# Tuning a nanobody against a RelE/StbE family toxin

The starting design was a nanobody modelled against a bacterial addiction module toxin of the RelE/StbE family. All structures and outcomes here were computed, and no affinity was measured.

Target sequence: MKYNVELSDRFKREFKKLDKYTQKIIRSWIDKNLVGTENPRQYGKGLTANRSGQWRYRIGDYRLICQIEDSELIILALSVGHRR

Starting nanobody, numbered sequentially rather than by an antibody scheme: QVQLQESGGGLVQAGGSLRLSCAASGSSISDDAVGWYRQAPGKEREFVAGINGRGITDYADSVKGRFTISRDNAKNTVYLQMNSLKPEDTAVYYCAVDTTQLLSGVKLNEKDADYWGQGTQVTVSS

In CDR1, Asp31 formed a salt bridge with target Lys24, and Asp32 with target Lys20 and Arg27. In CDR3, Leu102 lay against target Val5, Leu7 and Ile30, while Asp112 and Asp114 paired with target Lys12 and Lys16, respectively. Each variant was made from the parent, the best design so far, and compared with it. All mutations were in the nanobody.

1. p.Leu103Ile + p.Lys111Trp was strongly disfavored by the calculation. In CDR3, Leu103 had rested against target Arg27, while Lys111 had no steady partner. The variant could not be placed reliably, leaving the cause open.

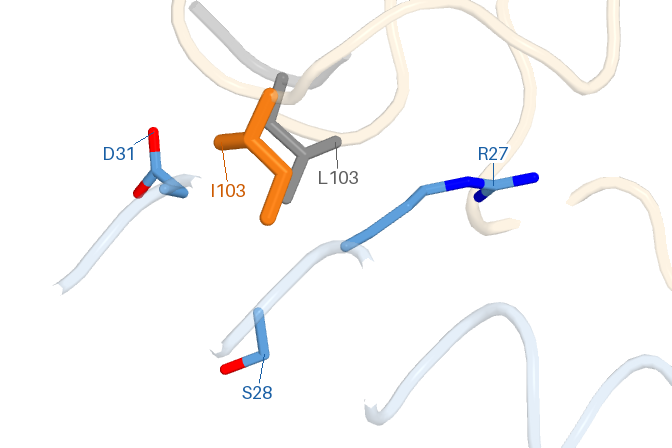
p.Leu103Ile near target Arg27, Ser28 and Asp31, with the old side chain gray, the new one orange and target residues blue. In every panel, a dashed line is a polar contact in that particular model; the text follows the consensus of the predictions, so the two can differ.

2. p.Leu102Ile + p.Ser104Gly was predicted to impair binding severely. Leu102 had occupied the hydrophobic patch around target Leu7, and Ser104 had grazed target Asp31 and Val35. No dependable pose emerged, but isoleucine branches closer to the backbone and may have fitted the patch poorly.

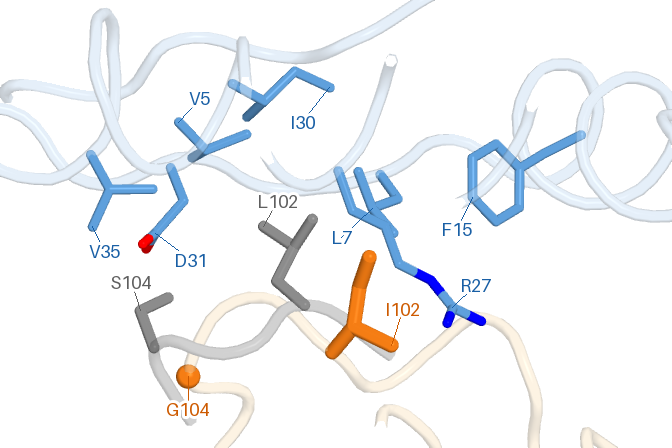
p.Leu102Ile + p.Ser104Gly with target Val5, Leu7, Ile30 and Val35.

3. p.Thr99Met + p.Gln101Tyr was computed to be unfavorable. Both original CDR3 residues had made backbone hydrogen bonds with target Arg27. Larger side chains might have crowded that approach, although the variant's pose was too uncertain to tell.

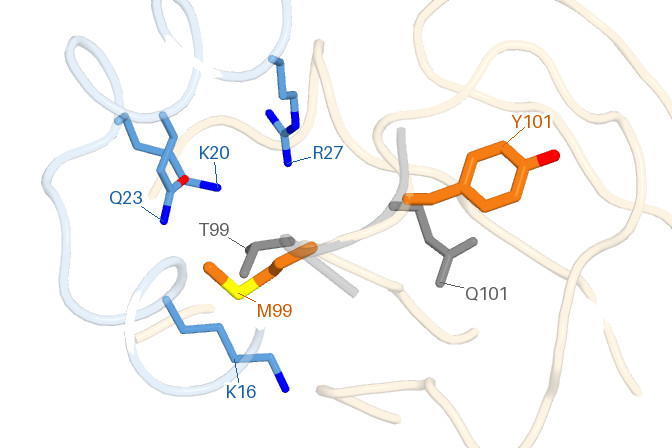
p.Thr99Met + p.Gln101Tyr beside target Gln23 and Arg27.

4. The calculation heavily disfavored p.Ser27Asn + p.Thr100Leu. Ser27 in CDR1 had only brushed target Lys20, whereas Thr100 in CDR3 had nestled against target Lys12 and Lys16. Leucine may have been too bulky there, but the model gave no trustworthy placement.

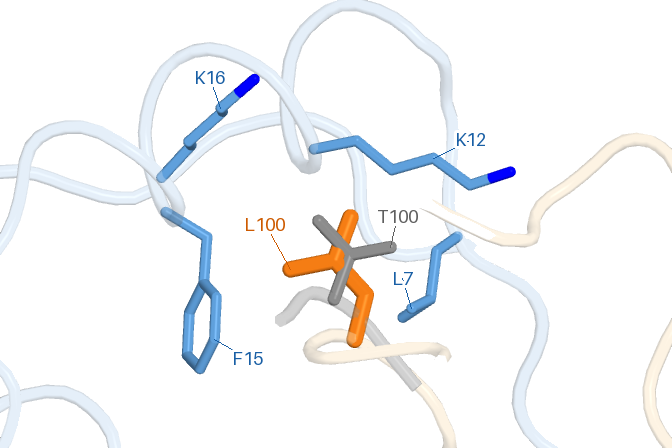
p.Thr100Leu among target Lys12, Phe15 and Lys16.

5. p.Thr100Tyr + p.Ser104Trp was computed to be highly unfavorable. Aromatic rings replaced small residues beside target Lys12 and Lys16 at one site and target Val35 at the other. The pose became uncertain, and either ring could have been responsible.

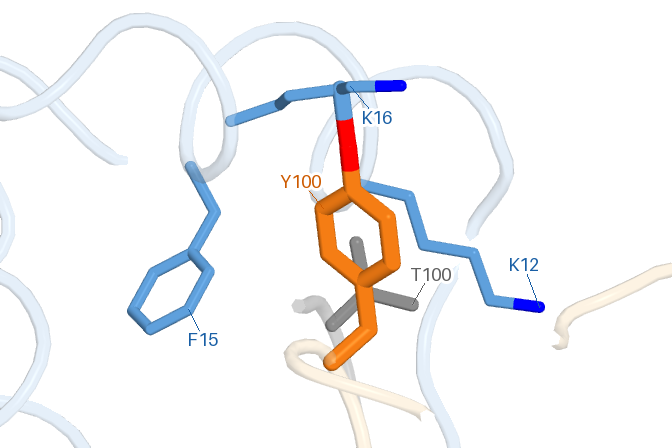
p.Thr100Tyr with target Lys12, Phe15 and Lys16.

6. p.Thr100Val + p.Asp114Gly was predicted to impair binding. Val100 kept threonine's contacts, but Gly114 gave up the salt bridge to target Lys16, and nanobody Asp112 lost its backbone hydrogen bond to that lysine. Removing either the hydroxyl or the charge could have been costly on this basic surface.

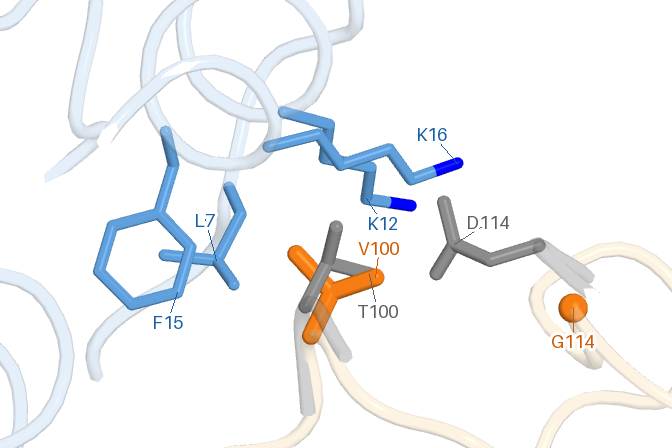
p.Thr100Val + p.Asp114Gly near target Lys12 and Lys16.

7. p.Arg54Gly + p.Gly105Asp was disfavored by the calculation. Neither Arg54 in CDR2 nor Gly105 in CDR3 had held a steady target contact, and the variant had no reliable pose, so the contacts offered no explanation.

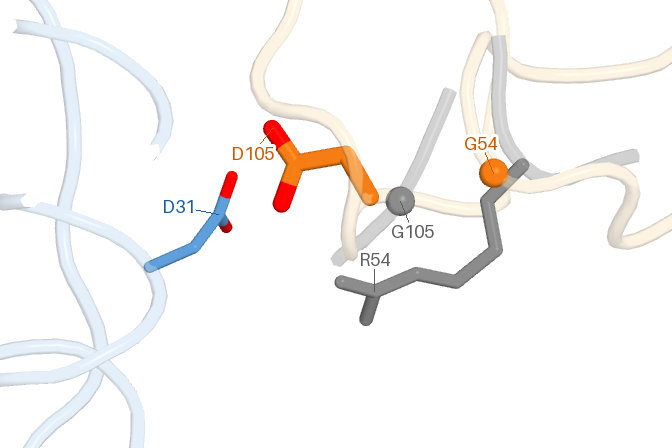
p.Arg54Gly + p.Gly105Asp with target Asp31.

8. For p.Asp31Trp + p.Thr99Tyr, the prediction was much poorer binding. Nanobody Asp31 had paired with target Lys24 and, like Thr99, made a backbone hydrogen bond with target Arg27. The variant's placement was doubtful, plausibly because of the lost charge or added bulk.

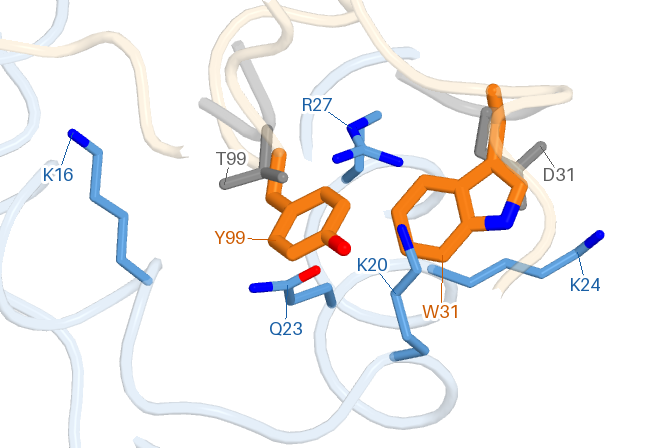
p.Asp31Trp + p.Thr99Tyr laid onto the parent's pose, near target Lys24 and Arg27.

9. p.Gln101Ala + p.Leu103Tyr was strongly favored by the calculation and became the parent. Ala101 kept the backbone hydrogen bond with target Arg27, which needed no glutamine side chain. Where leucine had met only Arg27, Tyr103 also covered target Ser28 and Asp31, suggesting that a broad ring with a polar tip suited this helix. Nanobody Thr100 also reached target Phe15, while nanobody Asp31 and Asp112 lost backbone hydrogen bonds. Neither mutation was tested alone.

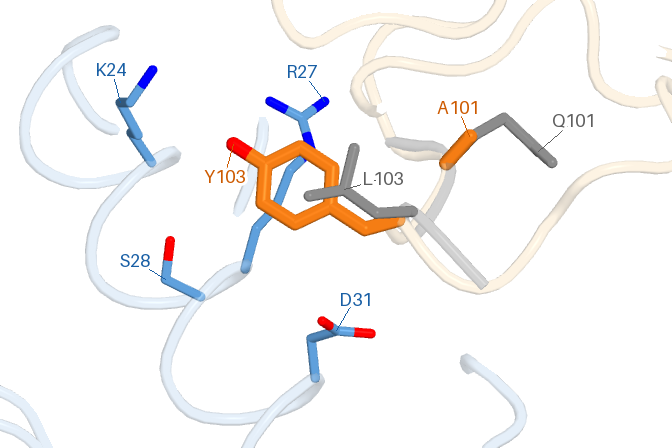
p.Gln101Ala + p.Leu103Tyr against target Arg27, Ser28 and Asp31.

10. p.Thr100Ile + p.Leu102Phe was predicted to weaken binding sharply. Thr100 had lain against target Lys12, Phe15 and Lys16, and Leu102 against the hydrophobic patch. Both grew larger and no convincing pose remained, perhaps because space was limited.

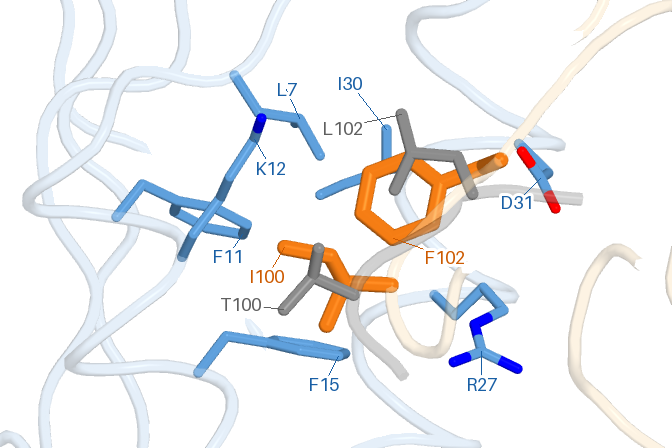
p.Thr100Ile + p.Leu102Phe around target Leu7, Lys12, Phe15 and Ile30.

11. p.Arg54Lys + p.Thr100Val came out as highly unfavorable in the calculation. In this parent Arg54 formed a salt bridge with target Asp31. Lys54 preserved it, and Val100 kept threonine's neighbors, so the contacts did not explain the drop.

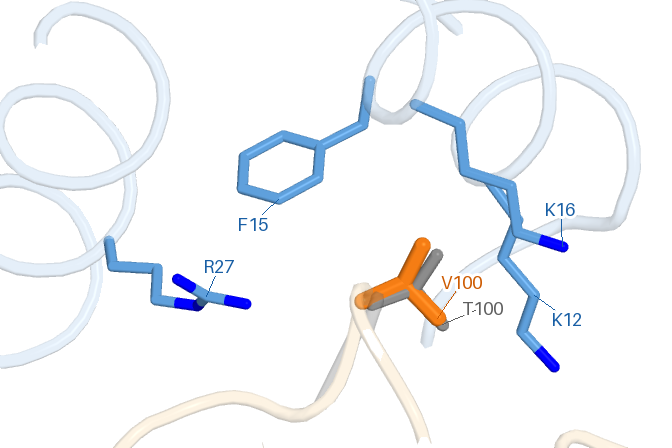
p.Thr100Val beside target Lys12, Phe15 and Lys16.

12. The calculation strongly disfavored p.Arg54Asn + p.Leu102Tyr. Asparagine removed the charge that had paired with target Asp31, and tyrosine brought a polar ring to the position facing target Val5, Leu7 and Ile30. Either could have mattered, as the pose was unresolved.

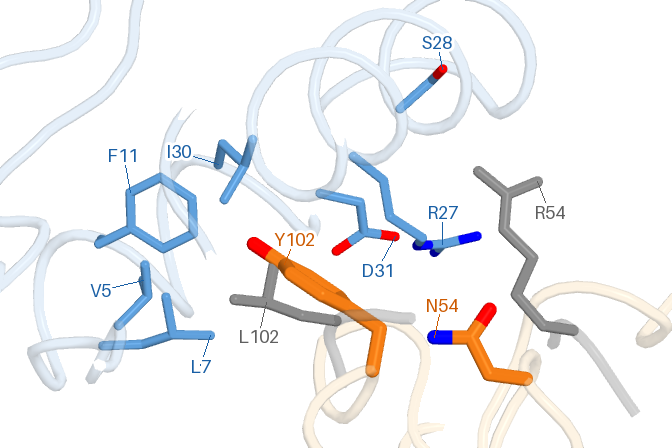
p.Arg54Asn + p.Leu102Tyr with target Val5, Leu7, Ile30 and Asp31.

13. p.Asp31Gln + p.Ala101Val was predicted to impair binding greatly. Gln31 made a backbone hydrogen bond with target Arg27 but lacked the salt bridge to target Lys24. Val101 merely grazed Arg27, losing alanine's backbone hydrogen bond. Both losses probably contributed.

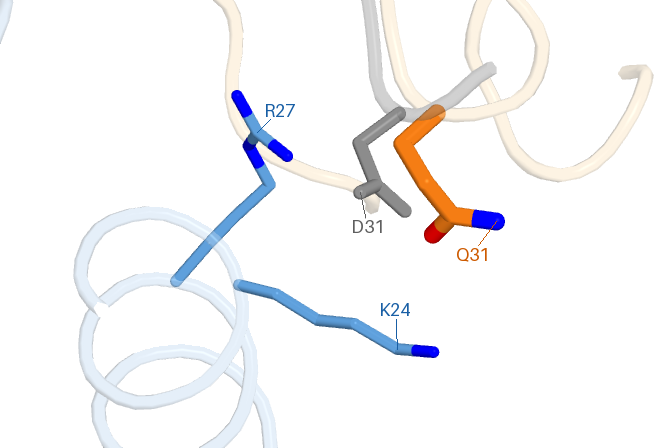
p.Asp31Gln next to target Lys24 and Arg27.

14. p.Thr100Ser + p.Gly105Ser was computed to be favorable and was carried forward. Ser100 stayed against target Lys12 and Lys16 but left Phe15, while position 105 still had no steady partner. Nanobody Lys111 gained a salt bridge with target Asp9, and Asp112 settled against target Lys12, though also near Asp9's like charge. The benefit may have come from a small rearrangement of CDR3.

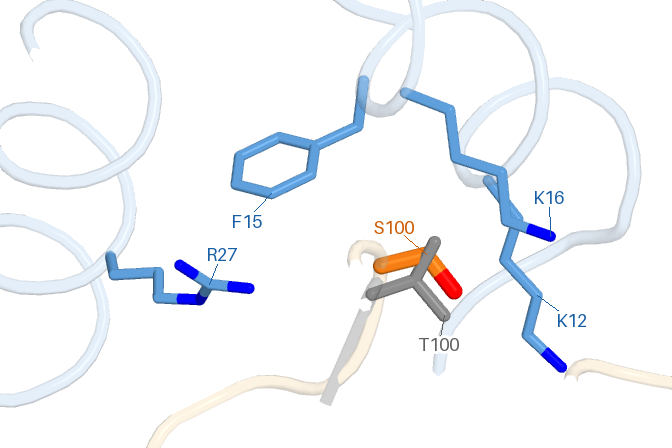
p.Thr100Ser with target Lys12, Phe15 and Lys16.

15. p.Ser28Glu + p.Ser104His was predicted to improve binding, making it the next parent. Glu28 in CDR1 retained the backbone hydrogen bond with target Lys20. Like serine, His104 touched target Val35, but it also lay against target Val5 and hydrogen-bonded to its backbone, plausibly anchoring the loop to that strand. Meanwhile, nanobody Leu102 traded target Val5 for Arg27, and Asp114 lost its salt bridge to target Lys16.

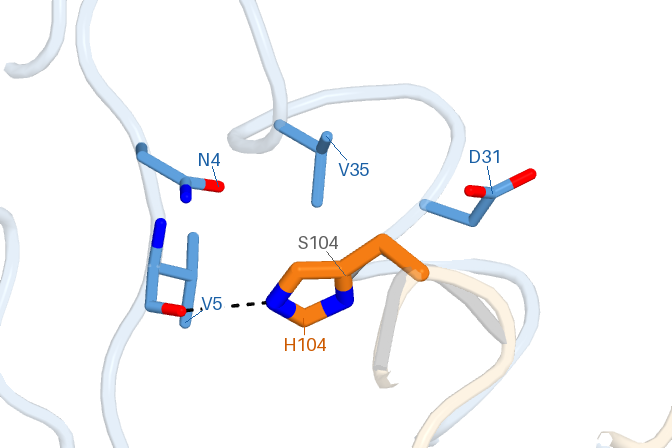
p.Ser104His near target Asn4, Val5 and Val35.

16. p.Glu28Arg + p.Asp31Tyr was heavily disfavored by the calculation. Arg28 kept the backbone hydrogen bond with target Lys20, while Tyr31 replaced the salt bridge to target Lys24 with a hydrogen bond. Together they made CDR1 more positive, a likely mismatch with this basic helix.

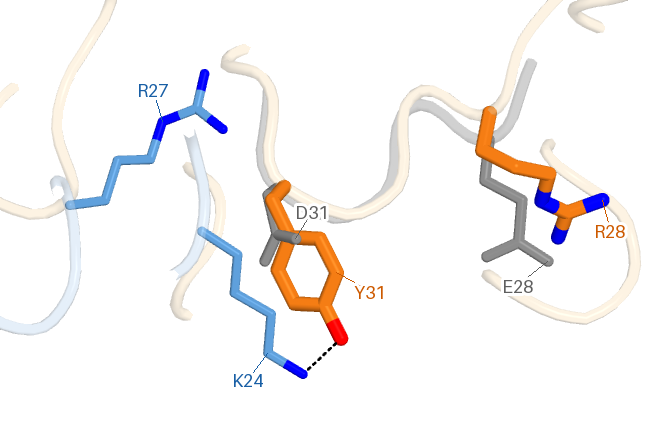
p.Glu28Arg + p.Asp31Tyr facing target Lys24 and Arg27.

17. The calculation found p.Ser100Gly + p.Tyr103Phe highly unfavorable. Gly100 only skimmed the target where serine had fitted against Lys12 and Lys16. Phe103 kept target Arg27 and Asp31 but lost Ser28. Both mutations removed a hydroxyl and some packing, which new salt bridges from nanobody Asp98 and Asp114 to target Lys16 apparently did not offset.

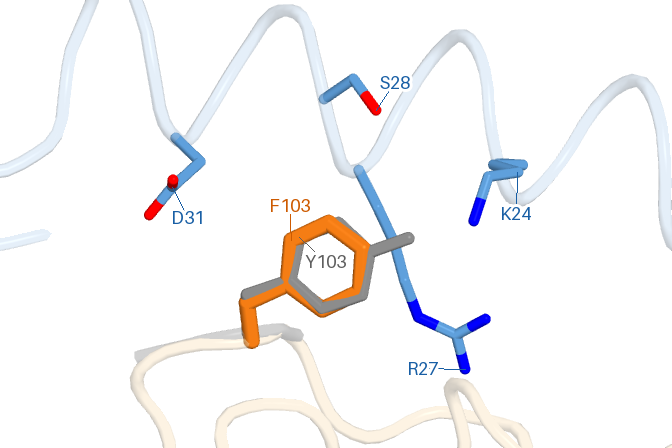
p.Tyr103Phe alongside target Arg27, Ser28 and Asp31.

18. p.Ala101Leu + p.Asp112Ser was predicted to impair binding markedly. Leu101 preserved the backbone hydrogen bond with target Arg27, but Ser112 lost aspartate's salt bridge to target Lys12 and its backbone hydrogen bond with target Lys16. That loss seemed the likelier cause, though leucine's bulk could not be excluded.

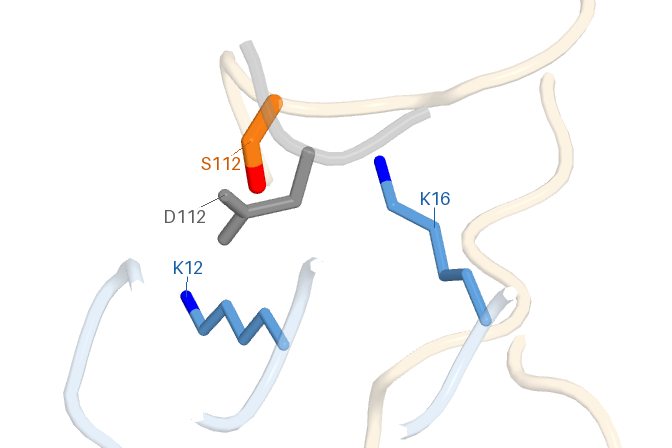
p.Asp112Ser near target Lys12 and Lys16.

Variant 15 was the best design overall, carrying p.Ser28Glu + p.Thr100Ser + p.Gln101Ala + p.Leu103Tyr + p.Ser104His + p.Gly105Ser. Its interface was modelled with confidence, and the calculation favored it strongly over the start.

Final nanobody: QVQLQESGGGLVQAGGSLRLSCAASGSEISDDAVGWYRQAPGKEREFVAGINGRGITDYADSVKGRFTISRDNAKNTVYLQMNSLKPEDTAVYYCAVDTSALYHSVKLNEKDADYWGQGTQVTVSS

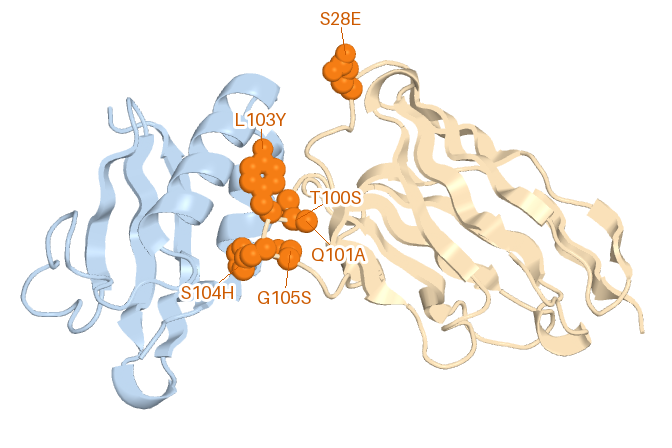
The final complex, with the target pale blue, the nanobody pale orange and side chains that differ from the start as orange spheres.

Because mutations came in pairs, the preferences at single positions remained inferences. The predictions favored acidic nanobody residues opposite the target's basic helical surface: Asp31 for Lys24, Asp32 for Lys20 and Arg27, and Asp112 for Lys12. In CDR3, they favored a small hydroxyl side chain at 100 and a compact residue at 101, whose backbone, like that of Thr99, engaged target Arg27. They also favored leucine at 102 against target Leu7, Phe15 and Ile30, tyrosine at 103 across target Arg27, Ser28 and Asp31, and histidine at 104 reaching the backbone of target Val5.

The changes to avoid, by these predictions, were added bulk at 99 and 100, anything larger than alanine at 101, replacing Leu102, removing the hydroxyl at 100 or 103, and taking away the acidic side chains that faced the target's lysines.